The surface that this nanobody covered on Cas2, a CRISPR-associated endoribonuclease from TACK group archaea, consisted of several strands with their neighboring loops and helices. It presented hydrophobic side chains, exposed backbone groups and a few glutamates. All structures and binding outcomes described here came from computation, not experiment.

Target sequence: MPGCIMYVIVAFDVSEENVRGRLRRFLRSLGLSMVNRSVYAGVGGQNIAEEIREKVREIVGERDSVFIILVQEHEYLRATICTNMDCKKIEEISYDIV

Starting nanobody: EVQLLESGGGEVQPGGSLRLSCAASGFTFSSNYMSWYRQAPGKQREWVSTITPYGGTLYAESVKGRFTISRDNAKNTLYLQMSSLRAEDTAVYYCAKLKNGLNIRNEANVDYWGQGTLVTVKP

This is the structural model for those sequences.
Amino acid sequence: MPGCIMYVIVAFDVSEENVRGRLRRFLRSLGLSMVNRSVYAGVGGQNIAEEIREKVREIVGERDSVFIILVQEHEYLRATICTNMDCKKIEEISYDIV
Amino acid sequence: EVQLLESGGGEVQPGGSLRLSCAASGFTFSSNYMSWYRQAPGKQREWVSTITPYGGTLYAESVKGRFTISRDNAKNTLYLQMSSLRAEDTAVYYCAKLKNGLNIRNEANVDYWGQGTLVTVKP
């Protein structure tokens, strides 16, 4: 399928700092980049999502949770990151990084 | 200092094959998205292929099935195996290191470029 680039978005609510650090390092090892302190994103499909689910079951505690979604590129690029100063689309952040 | 040095370009007949290499230094190669771009004379530079740190590969529709991107992390080297070459593949091919994984097909996400290697497919 042409144009079927998938992105995975991972948002976590993990209270223990040690576990949070391990999760962040794992997500970065899969090529995901930080969107904010609790959200990582990067190129990935079902296989990457499955690896993340497996790691979560291994290390995340009973009171914590991790949200994982696969999105097609065209929807992902329209995602918006807002602060108290402005809002930017993820597409614009990639342009601004240059 | 980040360096990307492409090699392997040259002249080839239609239907032929070439293998491009890109020697990388000055950064942790295995942790980075790497891409190939190309620029034909008089045209805008265009994305060709990306390989993720995890080994996932992605291709522009125009090259899918004919080109294979690969990496050798032990040698800090990126490759592009090109097969079934056509006249429209004539271009300068650039090795690229991406800034991050947040938008892999956008040229603005390229951190460093190589100088390029010319591929010419003779008519």
């Amino acid at each position: 399928m042409p144009g079927c680039i998938m992105y995975v978005i991972v948002a976590f609510d993990v209270s223990e700092e040690n576990v949070r650090g391990r999760l962040r390092r794992f997500l970065r090892s899969l090529g995901l980049s930080m969107v904010n302190r609790s959200v990582y994103a990067g190129v990935g499909g079902q296989n990457i999502a499955e690896e993340i689910r497996e790691k979560v079951r291994e290390i995340v505690g009973e009171r914590d949770s991790v949200f994982i979604i696969l999105v097609q590129e065209h929807e992902y690029l329209r995602a918006t990151i807002c602060t108290n100063m402005d809002c930017k689309k993820i597409e614009e952040i990639s342009y601004d990084i240059v | 200092e980040v360096q990307l040095l492409e090699s392997g370009g040259g002249e080839v007949q239609p239907g032929g094959s070439l293998r491009l290499s890109c020697a990388a230094s000055g950064f942790t190669f295995s942790s980075n998205y790497m891409s190939w771009y190309r620029q034909a004379p008089g045209k805008q530079r265009e994305w060709v292929s990306t390989i993720t740190p995890y080994g996932g590969t992605l291709y522009a529709e125009s090259v899918k099935g004919r080109f294979t991107i690969s990496r050798d992390n032990a040698k800090n080297t990126l490759y592009l195996q090109m097969s079934s070459l056509r006249a429209e593949d004539t271009a300068v091919y650039y090795c690229a290191k991406l800034k991050n994984g947040l938008n892999i097909r956008n040229e603005a996400n390229v951190d460093y470029w190589g100088q390029g290697t010319l591929v010419t497919v003779k008519p």

Residues were numbered sequentially along each chain, without an antibody numbering scheme. In the starting model, CDR1 residue Y33 lay against target G31 and V43 and hydrogen-bonded to their backbones. In CDR2, P53 met target G31, Y54 met target L30, I48 and E51, and L58 met target V43. CDR3 residues 101 to 105 reached target I5, Y7, S33, A41, V43, E73, Y76 and L77. Each mutant was made from, and compared with, the best nanobody so far, called the parent sequence.

The effect of K99I on affinity was predicted to be negligible. The CDR3 lysine had only grazed target I97, whereas isoleucine rested against target Y95. A hydrocarbon side chain generally suits an aromatic neighbor, but this contact brought no evident advantage, and the parent sequence was kept.

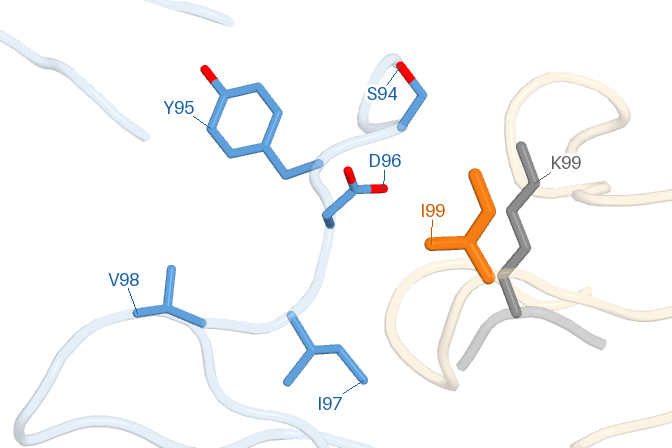
K99I near target Y95 and I97, with the old side chain gray, the new one orange and target residues blue. Each close-up shows one of several predicted models, with close polar atoms joined by dashes; the discussion ignores those that don't recur across predictions.

Computationally, the binder carrying T52S, N103L and A108G bound far less favorably than the parent sequence. Binder N103 had leaned on target L77, while T52 and A108 had only brushed target V43 and S94, respectively. The mutant could not be placed reliably on the target, and the loss could not be assigned to any one mutation.

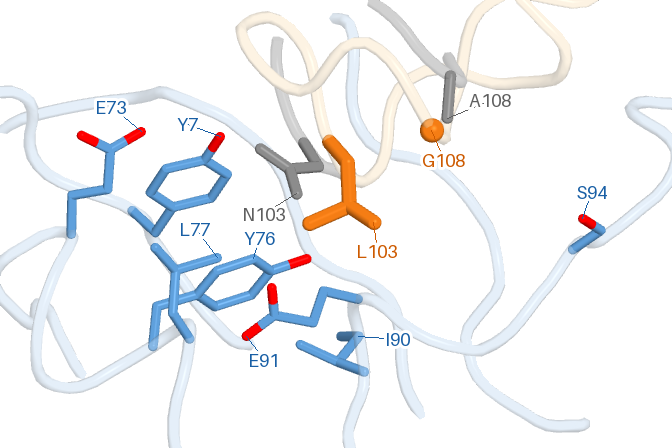
N103L and A108G, with target L77, E91 and S94.

The I104P and N106S mutant showed reduced predicted binding. Binder I104 had covered target V43 and made a backbone hydrogen bond to target Y7, while N106 had scarcely reached target E91. No dependable binding arrangement emerged. Proline restricts the backbone and lacks an amide hydrogen, so it may have disturbed CDR3, although its effect was not separated from that of the serine.

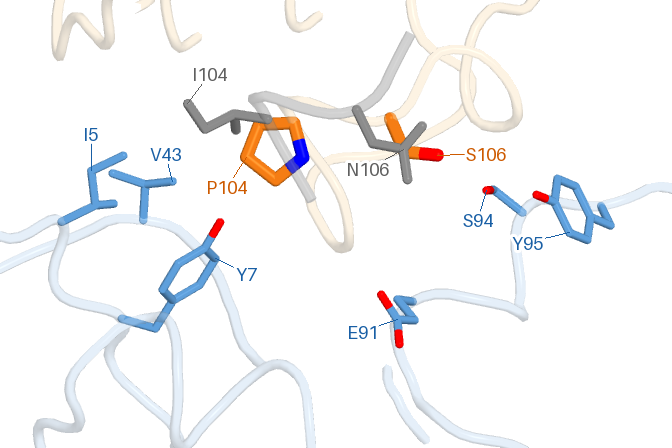
I104P and N106S, with target Y7, V43 and E91.

With L102Q in place, predicted binding fell. This CDR3 leucine had nestled against target S33 and A41, with its backbone hydrogen-bonded to target Y76. The mutant's position on the target was uncertain, but glutamine plausibly brought a polar amide into a spot better suited to hydrocarbon.

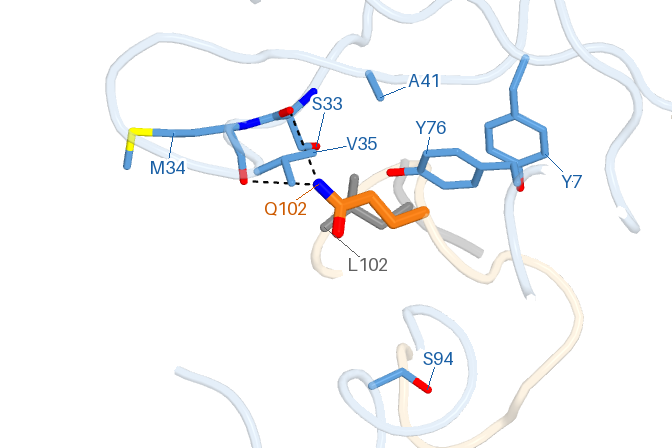
L102Q, with target S33, V35, A41 and Y76.

The expected effect of L102F, I104Y and N109T on affinity was strongly detrimental. Aromatic rings replaced the aliphatic side chains that had met target S33, A41 and V43, while binder N109 had been only marginally in contact with target S94. Crowding was a reasonable suspicion, but with three mutations and no trustworthy model of the complex, the cause stayed open.

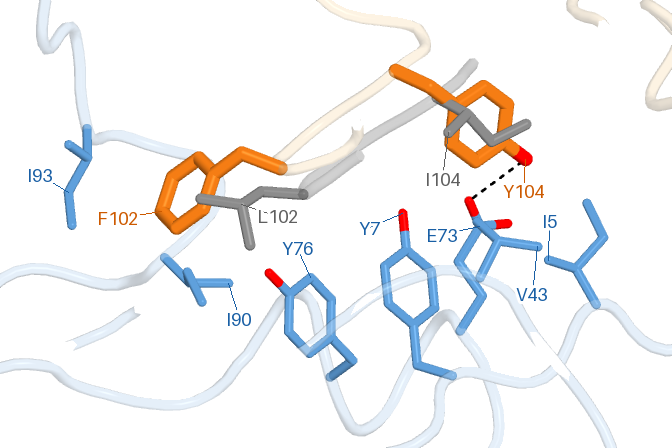
L102F and I104Y, with target I5, Y7, V43 and Y76.

In the calculations, the binder carrying Y33W and N103K bound much less favorably than the parent sequence. Tryptophan removed the hydroxyl and enlarged the ring at a position that had hydrogen-bonded to the backbone of target G31 and V43. Lysine added a charge where asparagine had touched hydrophobic target L77. Either could have hurt, and no convincing complex was obtained to distinguish them.

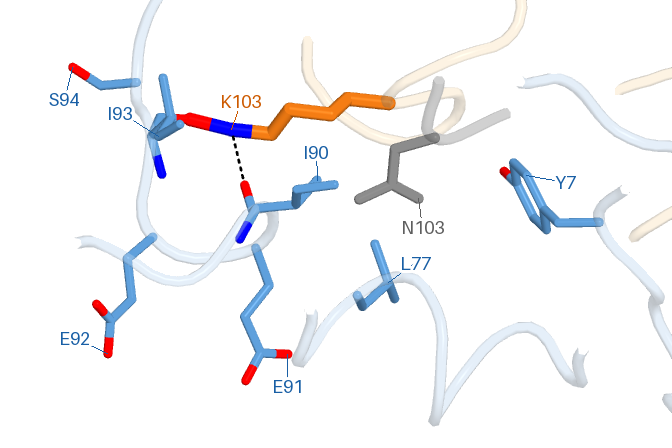
N103K, with target L77, I90 and E91.

The R105P mutant showed greatly reduced binding in the prediction. The arginine had lain against target I5 and formed a salt bridge with target E73. Proline could supply neither that reach nor that charge, and may also have distorted CDR3. The mutant had no well-defined placement.

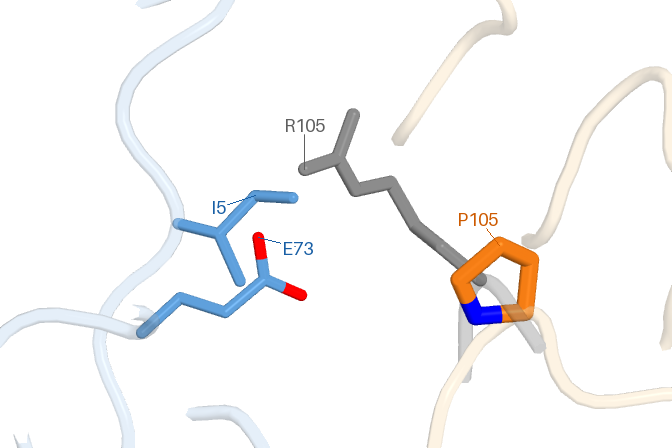
R105P, with target I5 and E73.

With P53N and G56F in place, predicted binding rose. Binder N53 exchanged proline's contact with target G31 for a hydrogen bond to the backbone of target R28. Binder F56 settled against target G44 and I48, where glycine had made no lasting contact. An amide suits exposed backbone, and a flat ring can lie close over a glycine, so either or both may have helped. This mutant became the parent sequence.

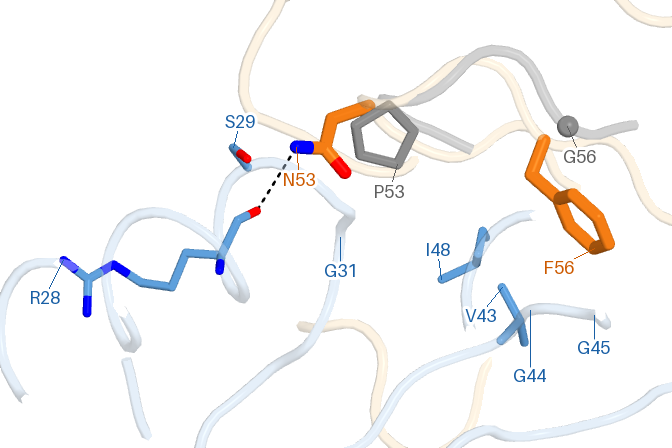
P53N and G56F, with target R28, G31, G44 and I48.

The computed effect of Y54D, L58M and A108N on affinity was severely detrimental. Binder Y54 had contacted target L30, I48 and E51, hydrogen-bonding to the glutamate. In this parent sequence L58 had met target I5 and V43, and A108 had skimmed target S94. Aspartate may have been repelled by target E51, but the mutant gave no reliable structure and the other mutations could have contributed.

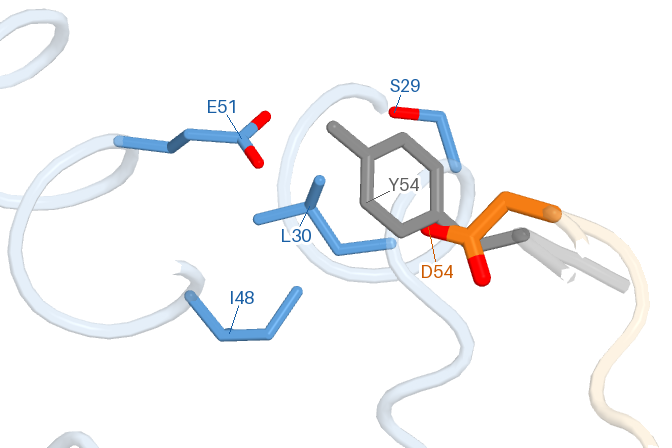
Y54D, with target L30, I48 and E51.

Computationally, the binder carrying N103L alone bound less favorably than the parent sequence. The asparagine had by now been in only light contact with target Y7, L77, I90 and E91. Leucine pressed against target E91, and elsewhere binder Y33 lost its packing against target V43. That loss, or a nonpolar group beside a carboxylate, may have outweighed the closer contact in this setting.

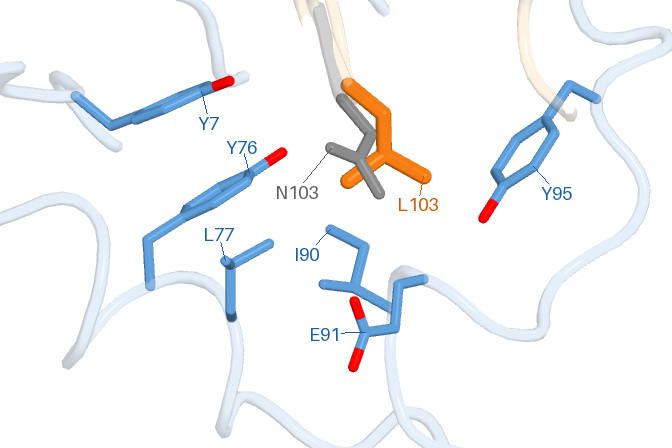
N103L, with target Y7, L77, I90 and E91.

The R105N mutant showed sharply reduced predicted binding. The arginine's contacts had been with target I5 and E73, and the short, neutral asparagine yielded no credible bound arrangement. Because asparagine lacks proline's backbone restriction yet also fared badly, the arginine's length and its salt bridge probably mattered in themselves.

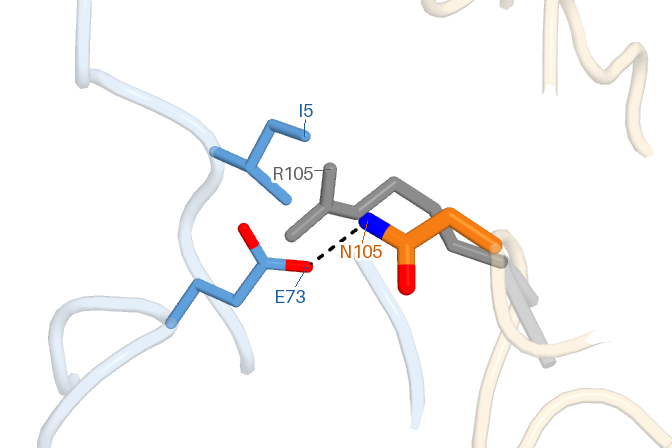
R105N, with target I5 and E73.

With G101R in place, modelled binding fell steeply. The glycine had hydrogen-bonded through its backbone to target S33. Such a close approach probably left little room for arginine, though the mutant's geometry was too uncertain to confirm this.

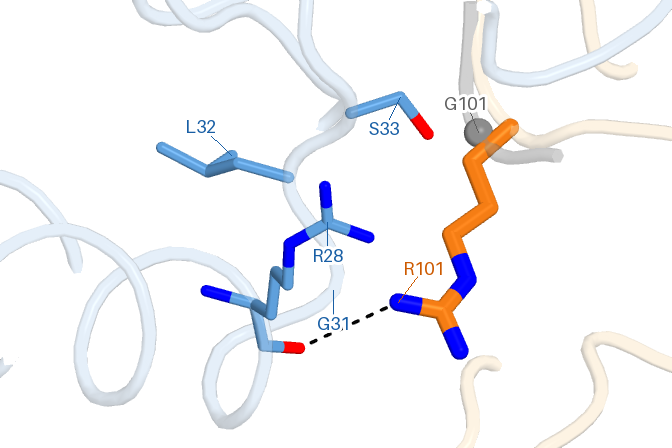
G101R, with target G31, L32 and S33.

The predicted effect of N32S, Y54S and N103L on affinity was beneficial, and this mutant became the parent sequence. Binder position 32 made no stable target contact before or after. Binder S54 gave up tyrosine's contacts with target I48 and E51, but stayed against target L30 and hydrogen-bonded to its backbone. Binder L103 again met target E91. Elsewhere, binder F56 gained packing against target V43 as Y33 lost it, and framework W47 lost contact with target I5.

Since N103L alone had been unfavorable, the gain presumably came from one or both serines, or from the combination. A smaller residue at position 54 may have let CDR2 settle differently, but no mutant isolated that change.

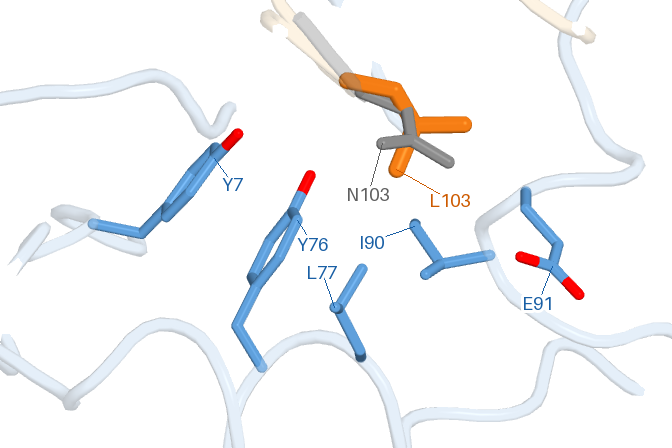
N103L, with target Y76, L77, I90 and E91.

As modelled, the binder carrying S54Y and L102I bound far less favorably than the parent sequence. The mutations replaced the serine bonded to the backbone of target L30 and the leucine fitted against target S33, V35 and A41. No secure placement was found. Tyrosine had been accommodated in earlier parent sequences, which cast some suspicion on isoleucine's branching next to the backbone, but the reversion could also have been costly.

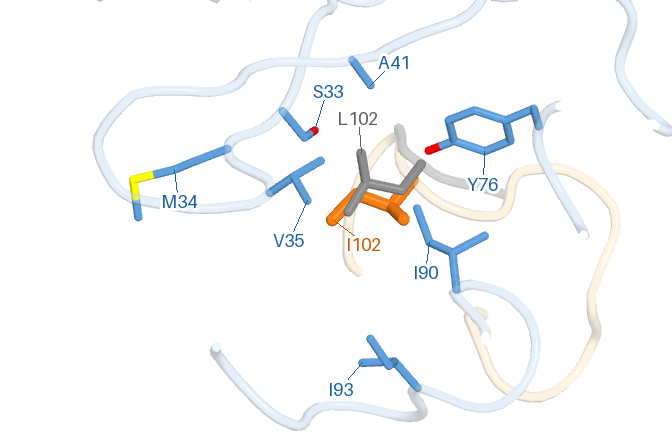
L102I, with target S33, V35 and A41.

The L58V mutant showed improved predicted binding and was carried forward as the parent sequence. Leucine had rested on target I5 and V43, whereas valine only just reached target V43. Meanwhile, framework W47 regained its contact with target I5. The shorter side chain may have made room for the tryptophan, so that trimming one residue helped another.

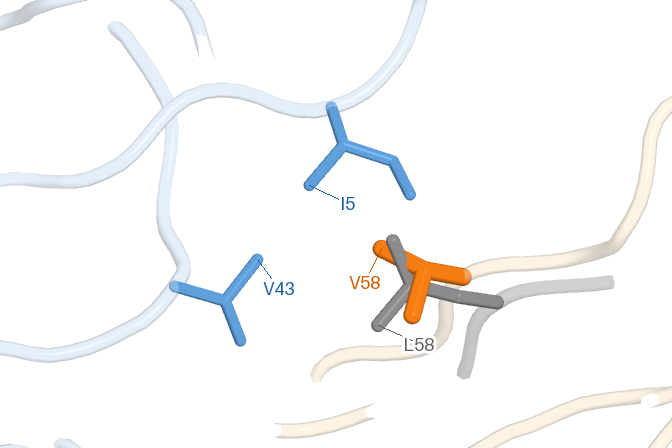
L58V, with target I5 and V43.

With K99V and G101V in place, computed binding fell greatly. Binder V99 lost lysine's faint contacts with target Y95, D96 and I97. Binder V101 kept the backbone hydrogen bond to target S33 and added packing against target L32 and G42. Binder F56 and V58 also gained packing, against target G45 and V43 respectively, but Y33 lost its hydrogen bond to the backbone of target G31.

The added contacts did not explain so large a decline. Since K99I had been neutral and G101R very harmful, strain from a side chain at position 101 was the likelier cause, though unproven.

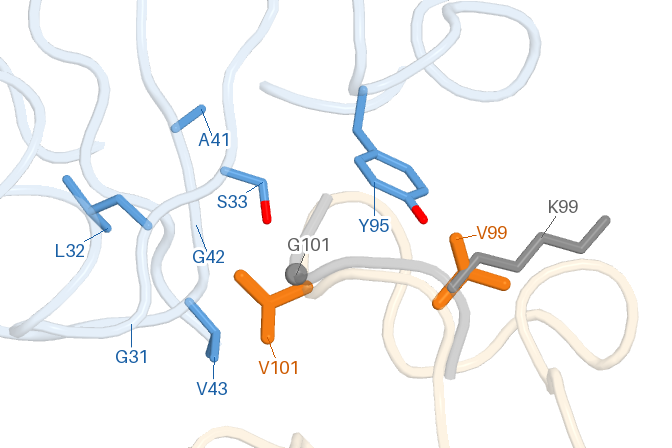
G101V and K99V, with target L32, S33, G42 and Y95.

The best design overall carried N32S, P53N, Y54S, G56F, L58V and N103L. It was predicted to bind far better than the starting nanobody, and its interface was modelled with confidence.

Final nanobody: EVQLLESGGGEVQPGGSLRLSCAASGFTFSSSYMSWYRQAPGKQREWVSTITNSGFTVYAESVKGRFTISRDNAKNTLYLQMSSLRAEDTAVYYCAKLKNGLLIRNEANVDYWGQGTLVTVKP

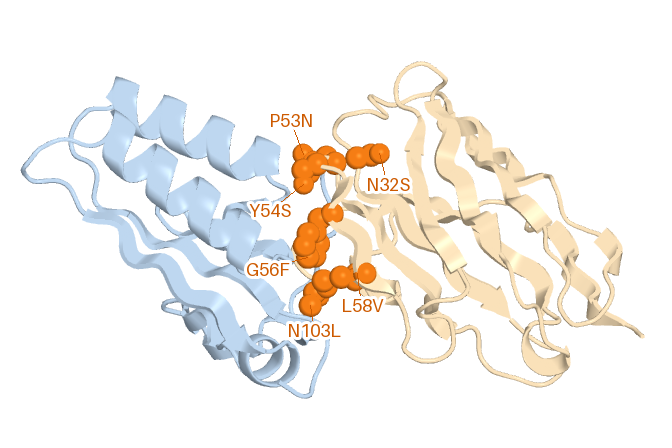
The whole final complex, with the target pale blue, the binder pale orange and side chains that differ from the start as orange spheres.

The predictions favored a binder that preserved the core of CDR3: glycine at 101 beside target S33, leucine at 102 against target S33 and A41, isoleucine at 104 over target I5 and V43, and a long, positive arginine at 105 paired with target E73. Single mutations supported positions 101, 102 and 105. The case for binder I104, and for Y33 bonded to target G31, rested on contacts and combined mutations.

In CDR2, the predictions favored small polar residues at 53 and 54 that bonded to the backbone of target R28 and L30, an aromatic ring at 56 over target V43, G44 and I48, and a compact valine at 58, with framework W47 reaching target I5. Only the valine's benefit was shown in isolation, and binder L103 was retained without evidence that it helped. The predictions disfavored mutants that added a side chain at 101, made 102 polar, removed the arginine at 105 or, alongside other changes, put aspartate at 54, proline at 104 or aromatic bulk at 102 and 104.